# A nanobody against a DUF2442 domain, swap by swap

Let's begin with a leucine. It sits in a loop of our target, a DUF2442 domain-containing protein from Anaerolinea, as a lone hydrophobic side chain among charged and polar neighbours. Nearby lie an acidic strand and a helix carrying a lysine. Our binder is a nanobody, numbered sequentially along its chain rather than by an antibody scheme.

Here is the target: MSTLVNEIQQARAQSVRITEDMLVVELTDGRVISVPLAWYPRLWYGSESERAHFEIIGEGEYIHWPELDEDLSVSGILKGRRSLENPESLKKWLAKRQK

And here is the starting nanobody: DVQLVESGGGLVQAGGSLRVSCAASGRTSRTKSMGWFRQAPGKEREFVAAIRLSSGSTYYADSVKGRFTISRDSAKNTVYLQMNSLKPEDTAVYYCAASNLPVRGGVDVEEIFAYWGQGTQVTVSS

Folding the sequences together gives this model.
């Protein structure tokens, strides 16, 4: 086994797009990962413009949405991790946005 | 560097409650998140709860949702874990942890915490 396999498994985001119901992440190694947007409620309840305003940070390890105050790790997406945010914490955040 | 000191562990009967505390000191200005992990004998350390210090947003493992509450004292860099409806399987050493990264729903919580306390024992008797 070569060291190239290990480098390919260190996944980094290259591009991100959001459809009506999916988060789609293209990785630098050529993989494309698509997960349900509803796995990340802050993205789900975000407006189209808020969703489009993201930054790929940590040299591709994380995707940050400043207006939604949300990060996703690429490793977390690959592991099938959903948001661990407490529903009461999310409810408070949603309430502030509708004032 | 950040130093973390846990307190408040002890022995409690099943169904009871206990509150553990963690005080952060040292170079705390860069700390964005604090949390709690636990390790029972013979098991891997597991995530329990975390809080983003700036916003107060909280995050919980499924095994403790509805029973445990993490909170903070923003003036003193102290976090608390209120543990209610305790079960014998909650018996573990509870570790405070801190991160210079803000915890968010989509990050891998096990990988962002860099600073760890010495732990405090919580024992739940049947």
């Amino acid at each position: 086994m070569s060291t190239l396999v290990n480098e390919i498994q260190q996944a980094r985001a290259q591009s991100v797009r959001i459809t009506e119901d999916m988060l789609v992440v293209e990785l630098t190694d050529g993989r494309v990962i698509s997960v349900p947007l509803a796995w990340y409620p802050r993205l789900w309840y975000g407006s189209e413009s808020e969703r489009a305003h993201f930054e790929i940070i940590g040299e591709g390890e994380y995707i940050h949405w400043p207006e939604l105050d949300e990060d996703l790790s690429v490793s977390g997406i690959l592991k099938g991790r959903r948001s661990l945010e407490n529903p009461e914490s999310l409810k408070k955040w949603l309430a502030k946005r509708q004032k | 560097d950040v130093q973390l000191v846990e307190s408040g562990g002890g022995l409690v009967q099943a169904g009871g409650s206990l509150r553990v505390s963690c005080a952060a000191s040292g170079r705390t200005s860069r700390t964005k998140s604090m949390g709690w992990f636990r390790q029972a004998p013979g098991k891997e350390r597991e995530f329990v709860a975390a809080i983003r210090l700036s916003s107060g947003s909280t995050y919980y493992a499924d095994s403790v949702k509805g029973r445990f509450t993490i909170s903070r004292d923003s003036a003193k860099n102290t976090v608390y874990l209120q543990m209610n409806s305790l079960k014998p399987e909650d018996t573990a050493v509870y570790y405070c942890a801190a991160s210079n990264l803000p915890v968010r729903g989509g990050v891998d919580v096990e990988e962002i915490f860099a600073y760890w306390g010495q732990g405090t024992q919580v024992t739940v008797s049947s």

That leucine is the target's Leu84, and the binder meets it with framework residue Phe47, CDR2 residue Tyr59 and CDR3 residue Val109. CDR3 also runs along the target's strand from Asp69 to Ser73 and offers acidic side chains to its Lys79 and Arg81.

Each variant makes one swap in the best binder so far, which we'll call the parent sequence. All structures and outcomes here come from computation, with no experiment behind them.

## Gly106→Pro

Given Gly106→Pro, the model expects diminished binding. This CDR3 glycine hydrogen-bonds through its backbone to the target's Asp71 and Ser73, whereas the proline variant finds no convincing pose. Proline lacks an amide hydrogen and restricts the backbone, and either feature could upset that pairing.

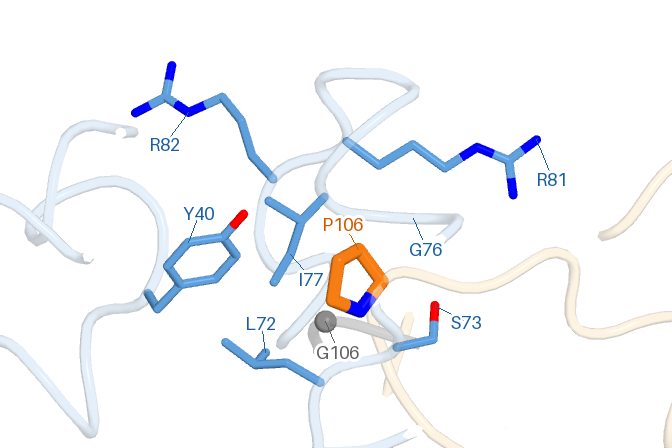
Gly106→Pro near Tyr40, Leu72 and Ser73, with the old side chain gray, the new one orange and target residues blue. Throughout, dashed lines are the polar contacts of just the one model drawn; the text follows the consensus of the predictions, so the two can differ.

## Arg104→Gln

Following Arg104→Gln, the nanobody is predicted to bind more weakly. The CDR3 arginine forms salt bridges with the target's Asp69 and Asp71, hydrogen-bonds to the Asp69 backbone and lies against Glu70. Glutamine is neutral and cannot keep the salt bridges, but with no reliable pose we can't say that charge is the cause.

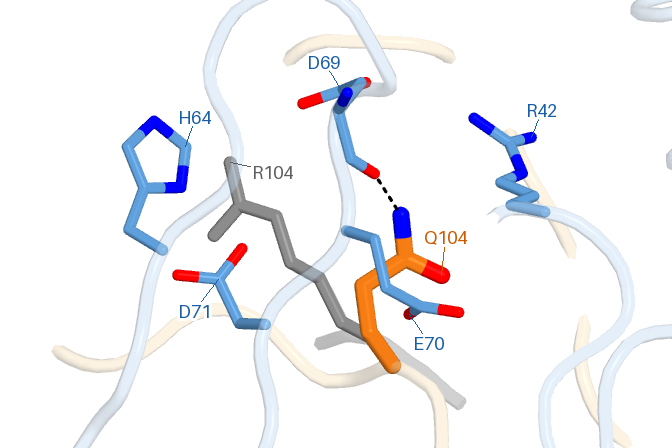
Arg104→Gln beside the target's Asp69, Glu70 and Asp71.

## Glu111→Ile

Our next swap is Glu111→Ile, and the computed verdict is destabilizing for binding. In the parent, this CDR3 glutamate forms a salt bridge with the target's Lys79. The variant cannot be placed with confidence, and a hydrocarbon side chain is plausibly a poor fit for such polar surroundings.

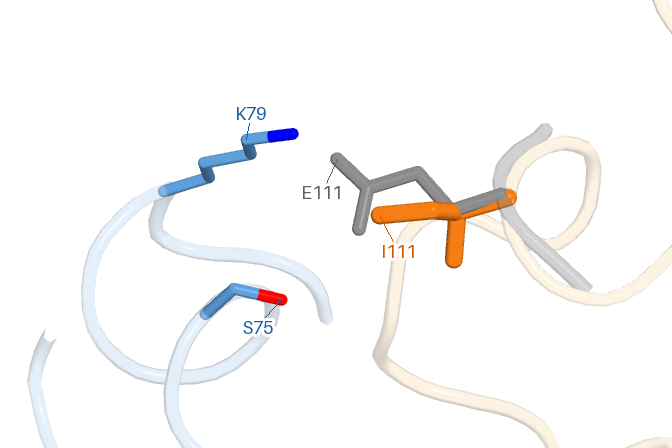
Glu111→Ile, laid onto the parent's pose, near the target's Ser75 and Lys79.

## Gly105→Ile

As a result of Gly105→Ile, predicted affinity is lost. The backbone of this CDR3 glycine links separate parts of the target, hydrogen-bonding to Glu70 in the strand and Leu84 in the loop. Isoleucine yields no dependable complex, perhaps because so close an approach leaves no room for a side chain.

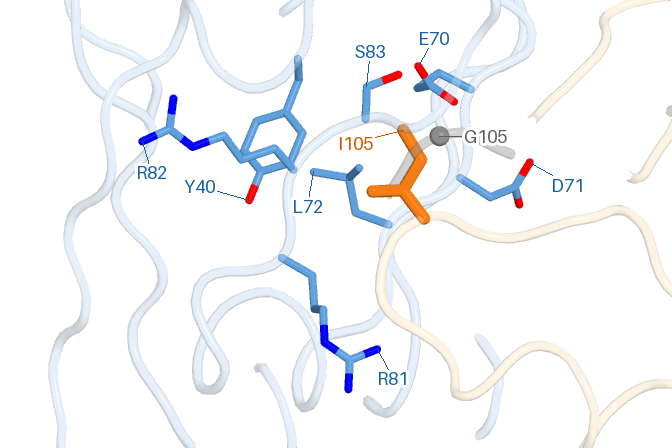
Gly105→Ile among the target's Tyr40, Glu70, Leu72 and Ser83.

## Gly106→Leu

Set against the parent sequence, Gly106→Leu is inferior in modelled binding. Leucine keeps an amide hydrogen, so in principle it could preserve glycine's backbone bonds to the target's Asp71 and Ser73. Yet its pose is uncertain too, suggesting a problem of bulk or backbone shape.

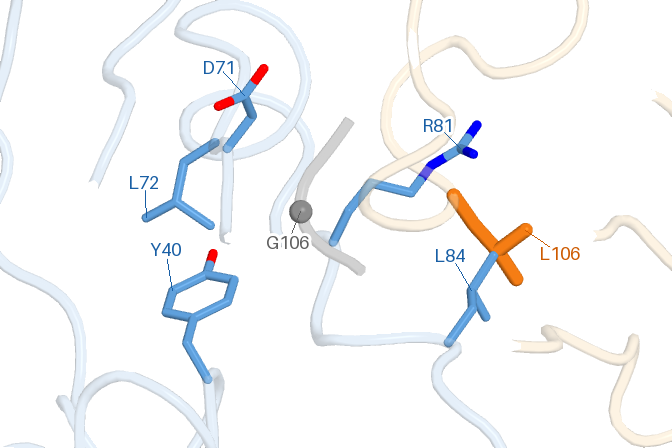
Gly106→Leu, laid onto the parent's pose, near the target's Tyr40, Asp71 and Leu72.

## Gly105→Leu

With Gly105→Leu, we would expect reduced binding. Leucine branches farther from the backbone than isoleucine, but again no trustworthy pose replaces glycine's hydrogen bonds to the target's Glu70 and Leu84. Moving the branch point does not seem to make enough room.

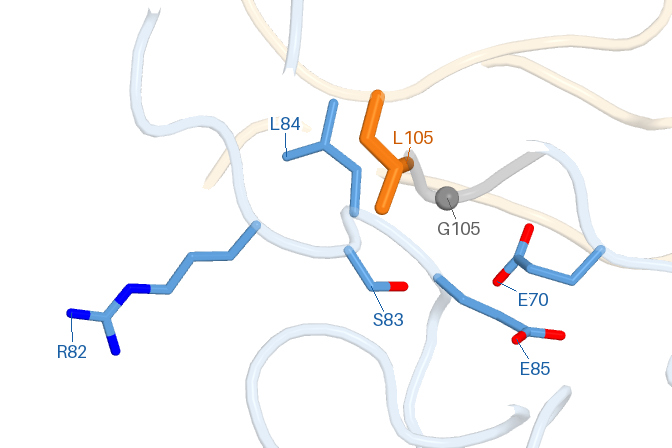
Gly105→Leu, laid onto the parent's pose, near the target's Glu70, Ser83 and Leu84.

## Ser57→Arg

After Ser57→Arg, the binder is predicted to hold the target less strongly. This CDR2 serine only brushes the target's Arg42, Glu85 and Ser89, and the arginine variant has no well-defined pose. Crowding or repulsion from Arg42 might contribute, though such faint contacts explain little.

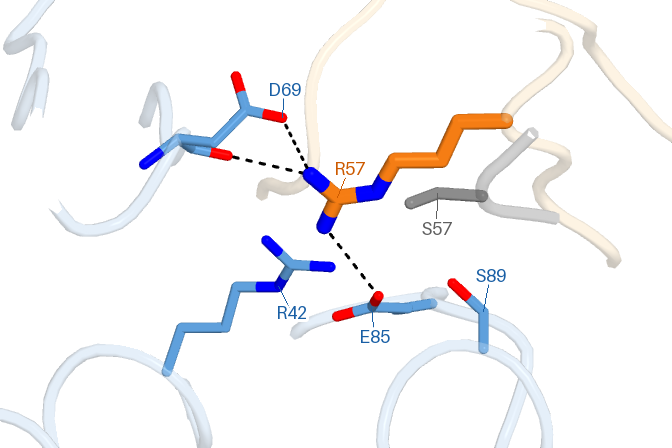
Ser57→Arg near the target's Arg42, Asp69, Glu85 and Ser89.

## Ile112→Phe

Now take Ile112→Phe, which the calculation judges unfavorable for binding. This CDR3 isoleucine has no persistent contact with the target, yet putting a ring here leaves the complex uncertain. The contacts don't account for this result.

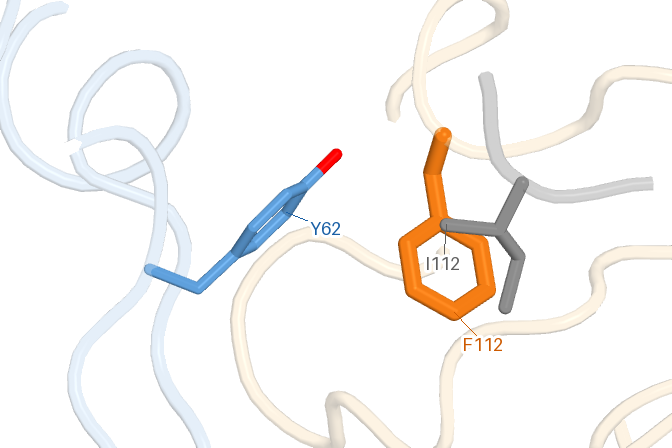
Ile112→Phe near the target's Tyr62.

## Thr58→Ala

Thr58→Ala costs predicted affinity. The CDR2 threonine pairs backbone to backbone with the target's Asn86, with further hydrogen bonding to Asn86 and Ser89. Alanine gives no credible pose. It keeps the backbone groups, so the missing hydroxyl, or threonine's preference for an extended chain, may be what matters.

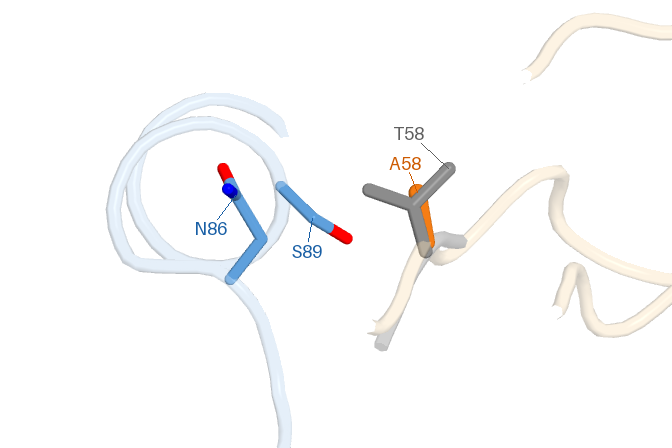
Thr58→Ala beside the target's Asn86 and Ser89.

## Val107→Met

Compared with the parent sequence, Val107→Met is superior in modelled binding. In CDR3, valine rests on the target's Tyr62 and Asp71, while methionine packs on Asp71. Elsewhere, the binder's Glu111 gains a hydrogen bond to Tyr62, and its Arg104 loses the one to the Asp69 backbone.

A flexible, unbranched side chain may let the loop settle better, although the contacts alone don't make the gain obvious. We carry Met107 forward in the parent sequence.

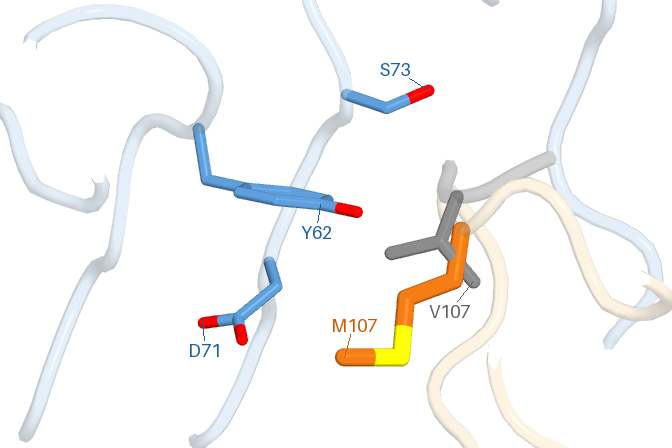
Val107→Met beside the target's Tyr62, Asp71 and Ser73.

## Arg104→Gln, alongside Met107

Given Arg104→Gln in this new parent, the model expects greatly diminished binding. The arginine still forms salt bridges with the target's Asp69 and Asp71 and packs along Glu70 and Asp71. Glutamine again leaves the pose unresolved, so Met107 does not make this swap tolerable.

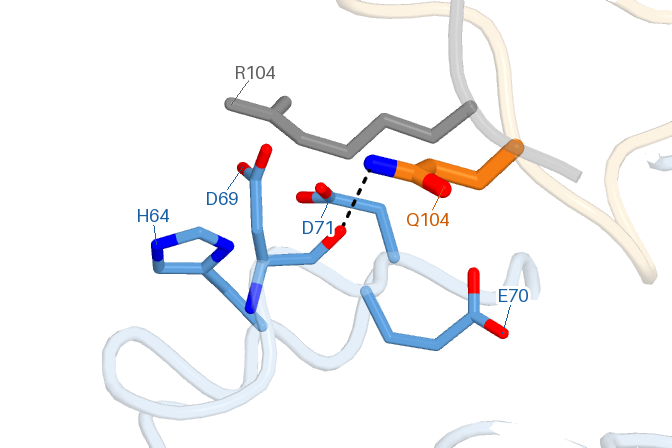
Arg104→Gln near the target's His64, Asp69, Glu70 and Asp71.

## Ser57→Thr

Following Ser57→Thr, predicted binding is much weaker. The binder's serine now just grazes the target's Ser89, and threonine adds only a methyl group, yet no reliable complex emerges. Together with the arginine result, this suggests little tolerance for extra bulk, though the contacts don't show why.

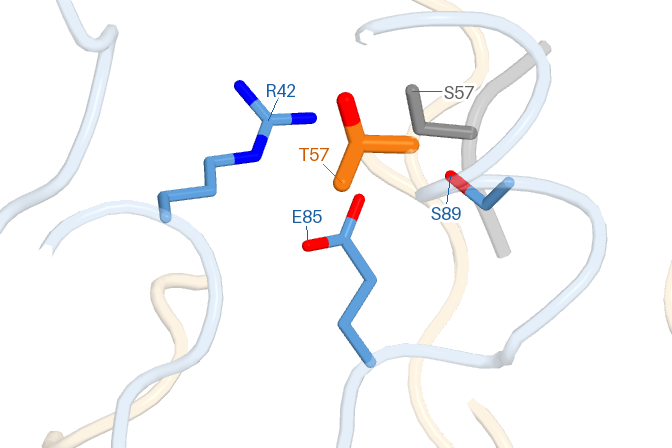
Ser57→Thr near the target's Arg42, Glu85 and Ser89.

## Arg104→Gly

For Arg104→Gly, the computed verdict is strongly stabilizing for binding. Arginine's salt bridges disappear, and glycine only skims the target's Glu70 and Asp71. But look at CDR2: the binder's Arg52 now packs on Asp69 and gains a salt bridge with Asp71, while its Ser57 hydrogen-bonds to the target's Arg42. Hydrogen bonds from the binder's Thr58 to Ser89 and from its Glu111 to Tyr62 are lost.

So the model does not require a positive charge at 104. A reasonable reading is that glycine frees the loop and clears space for Arg52, whereas glutamine gives up the charge and still occupies the space. Gly104 joins the parent sequence.

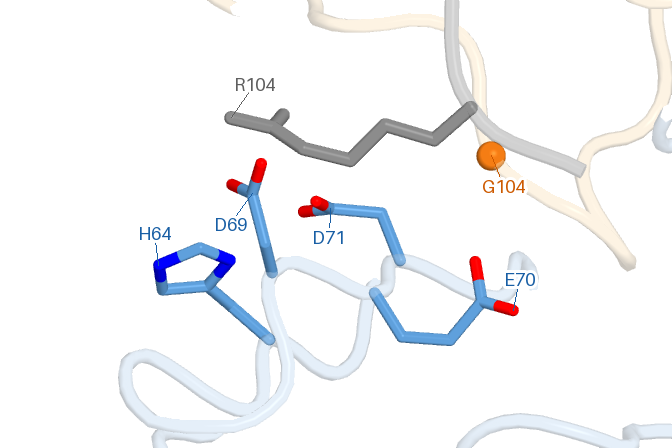
Arg104→Gly beside the target's His64, Asp69, Glu70 and Asp71.

## Asp108→Lys

As a result of Asp108→Lys, a great deal of predicted affinity is lost. This CDR3 aspartate forms a salt bridge with the target's Lys79, hydrogen-bonds to Ser75 and reaches Ser73 through its backbone. With lysine, the nanobody adopts a different pose in which this position has no lasting target contact. A positive charge facing Lys79 is the likely trouble.

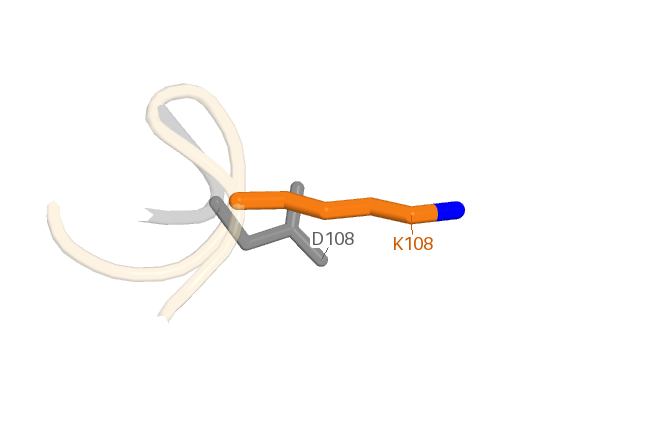
Asp108→Lys, with the old binder laid onto the new pose and no target residue close enough to be drawn.

## Val109→Phe

Against the parent sequence, Val109→Phe comes out ahead in predicted binding. By now this CDR3 valine has only a glancing contact with the target's Arg81, whereas phenylalanine packs on Leu84. The larger hydrophobic side chain appears to span a gap that valine no longer fills.

Elsewhere, the binder's Thr58 regains its backbone hydrogen bond to Ser89, and its Pro102 stops packing on Asp71. We keep Phe109.

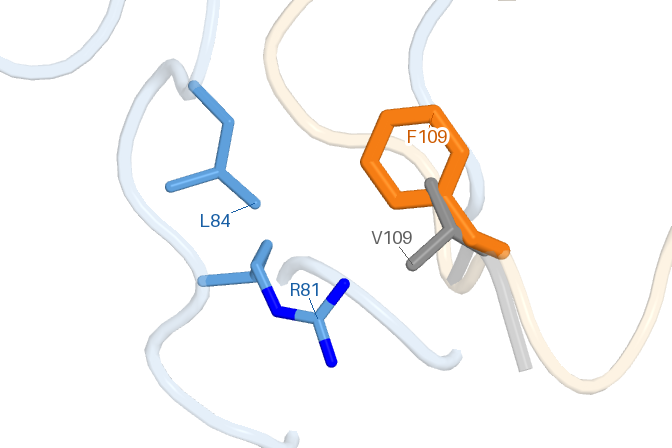
Val109→Phe beside the target's Arg81 and Leu84.

## Gly105→His

With Gly105→His, the model expects a steep fall in binding. Glycine still ties the target's Glu70 and Leu84 to the binder's backbone, and histidine gives no convincing pose. A polar ring is no more welcome than the hydrophobic side chains were, which points toward space or backbone geometry as the constraint.

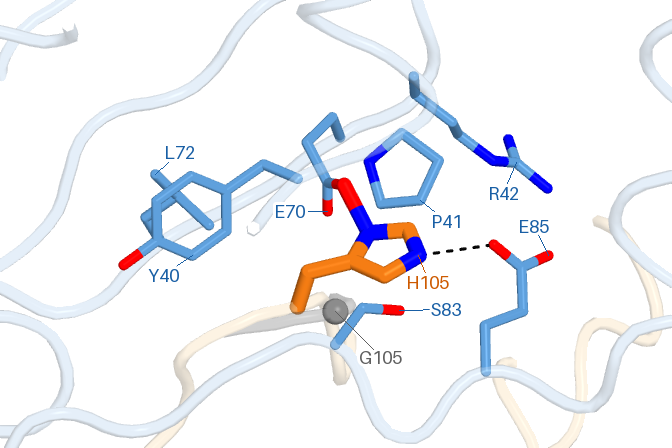
Gly105→His among the target's Tyr40, Arg42, Glu70 and Ser83.

## Met107→Tyr

After Met107→Tyr, the nanobody is predicted to bind far more weakly. In the current parent, methionine lies across the target's Tyr62, Asp71 and Ser73, with a backbone hydrogen bond to Arg81. Tyrosine retains that packing and adds Leu72, but the bond to Arg81 is gone. Its rigid ring may shift the loop where methionine can bend to fit.

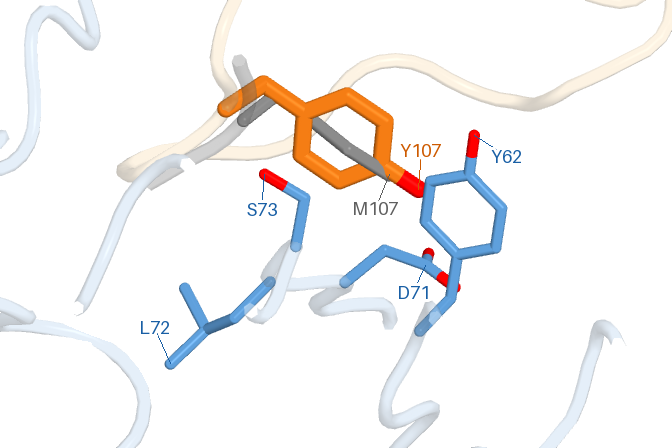
Met107→Tyr against the target's Tyr62, Asp71, Leu72 and Ser73.

## Gly106→Ile

Consider Gly106→Ile, computed to be strongly destabilizing for binding. Glycine now makes only light contact with the target residues around it. Isoleucine packs against Tyr40, Leu72, Gly76, Ile77, Arg81 and Arg82 and pairs with the Ser73 backbone, while the binder's Gly105 gains a backbone bond to Asp71.

However, the binder's Asp108 stops packing on Lys79, and its Glu110 loses the salt bridge to Arg81. Filling this space seems to displace the neighbours, so added contacts need not mean a better fit.

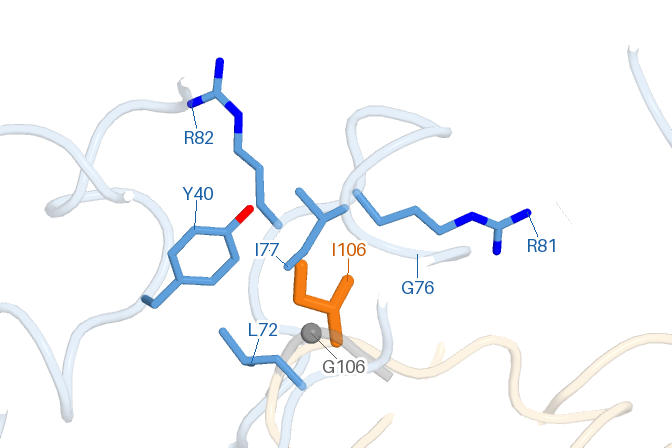
Gly106→Ile among the target's Tyr40, Leu72, Ile77 and Arg81.

## Gly106→Asp

Gly106→Asp brings a large loss of predicted affinity. Where glycine touches lightly, aspartate presses on the target's Tyr40, Gly76 and Arg81, forms a salt bridge with Arg81 and pairs with the Ser73 backbone. Again the binder's Gly105 gains a bond to Asp71, and its Asp108 loses packing on Lys79. Burying a charge may be costly, but since proline, leucine and isoleucine also fare worse, the simpler inference is that this spot needs glycine's size or flexibility.

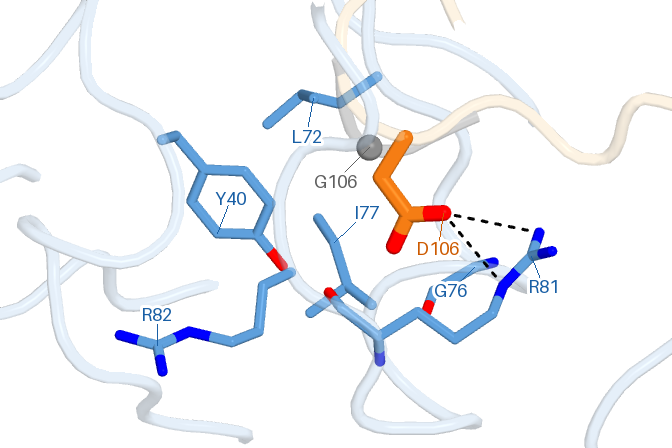
Gly106→Asp among the target's Tyr40, Gly76 and Arg81.

## What this target wants from a binder

The best design combines Val107→Met, Arg104→Gly and Val109→Phe. Its interface is modelled with confidence, and its predicted binding is far better than that of the starting nanobody.

Here is its sequence: DVQLVESGGGLVQAGGSLRVSCAASGRTSRTKSMGWFRQAPGKEREFVAAIRLSSGSTYYADSVKGRFTISRDSAKNTVYLQMNSLKPEDTAVYYCAASNLPVGGGMDFEEIFAYWGQGTQVTVSS

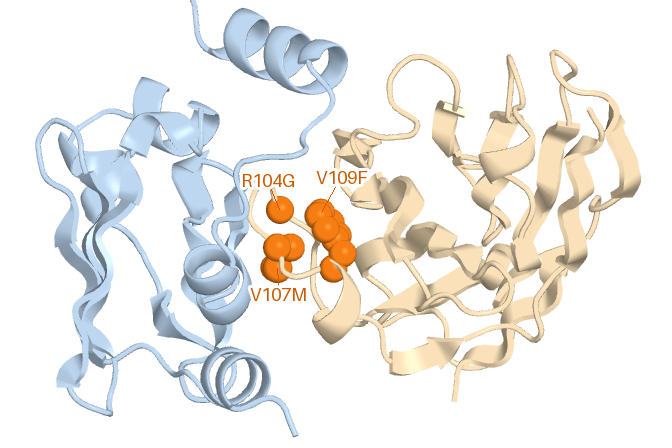
The whole final complex, with the target pale blue, the binder pale orange and side chains that differ from the start as orange spheres.

The predictions favor a CDR3 that approaches closely, with glycines at 104, 105 and 106, followed by a flexible methionine at 107 across the target's Tyr62, Asp71 and Ser73. They favor hydrophobic cover for the target's Leu84, supplied by the binder's Phe47, Tyr59 and Phe109. In the final model, the binder's Leu101 and Ile112 also pack on Tyr62.

Around that core, the preferred charges are complementary: the binder's Arg52 meets Asp69 and Asp71, its Asp108 meets Lys79, and its Glu110 meets Arg81. Small polar residues suit CDR2, with Ser57 bonding to the target's Arg42 and Thr58 to its Asn86 and Ser89. The binder's Tyr60 pairs with the Leu84 backbone, and its Glu111 ends up hydrogen-bonded to the target's Gln9.

The predictions argue against glutamine at 104, a positive charge at 108, aromatic rings at 107 or 112, extra bulk at 57, and removing the polar groups at 58 or 111. Most consistently, they disfavor side chains at 105 and 106, even ones that make appealing new contacts.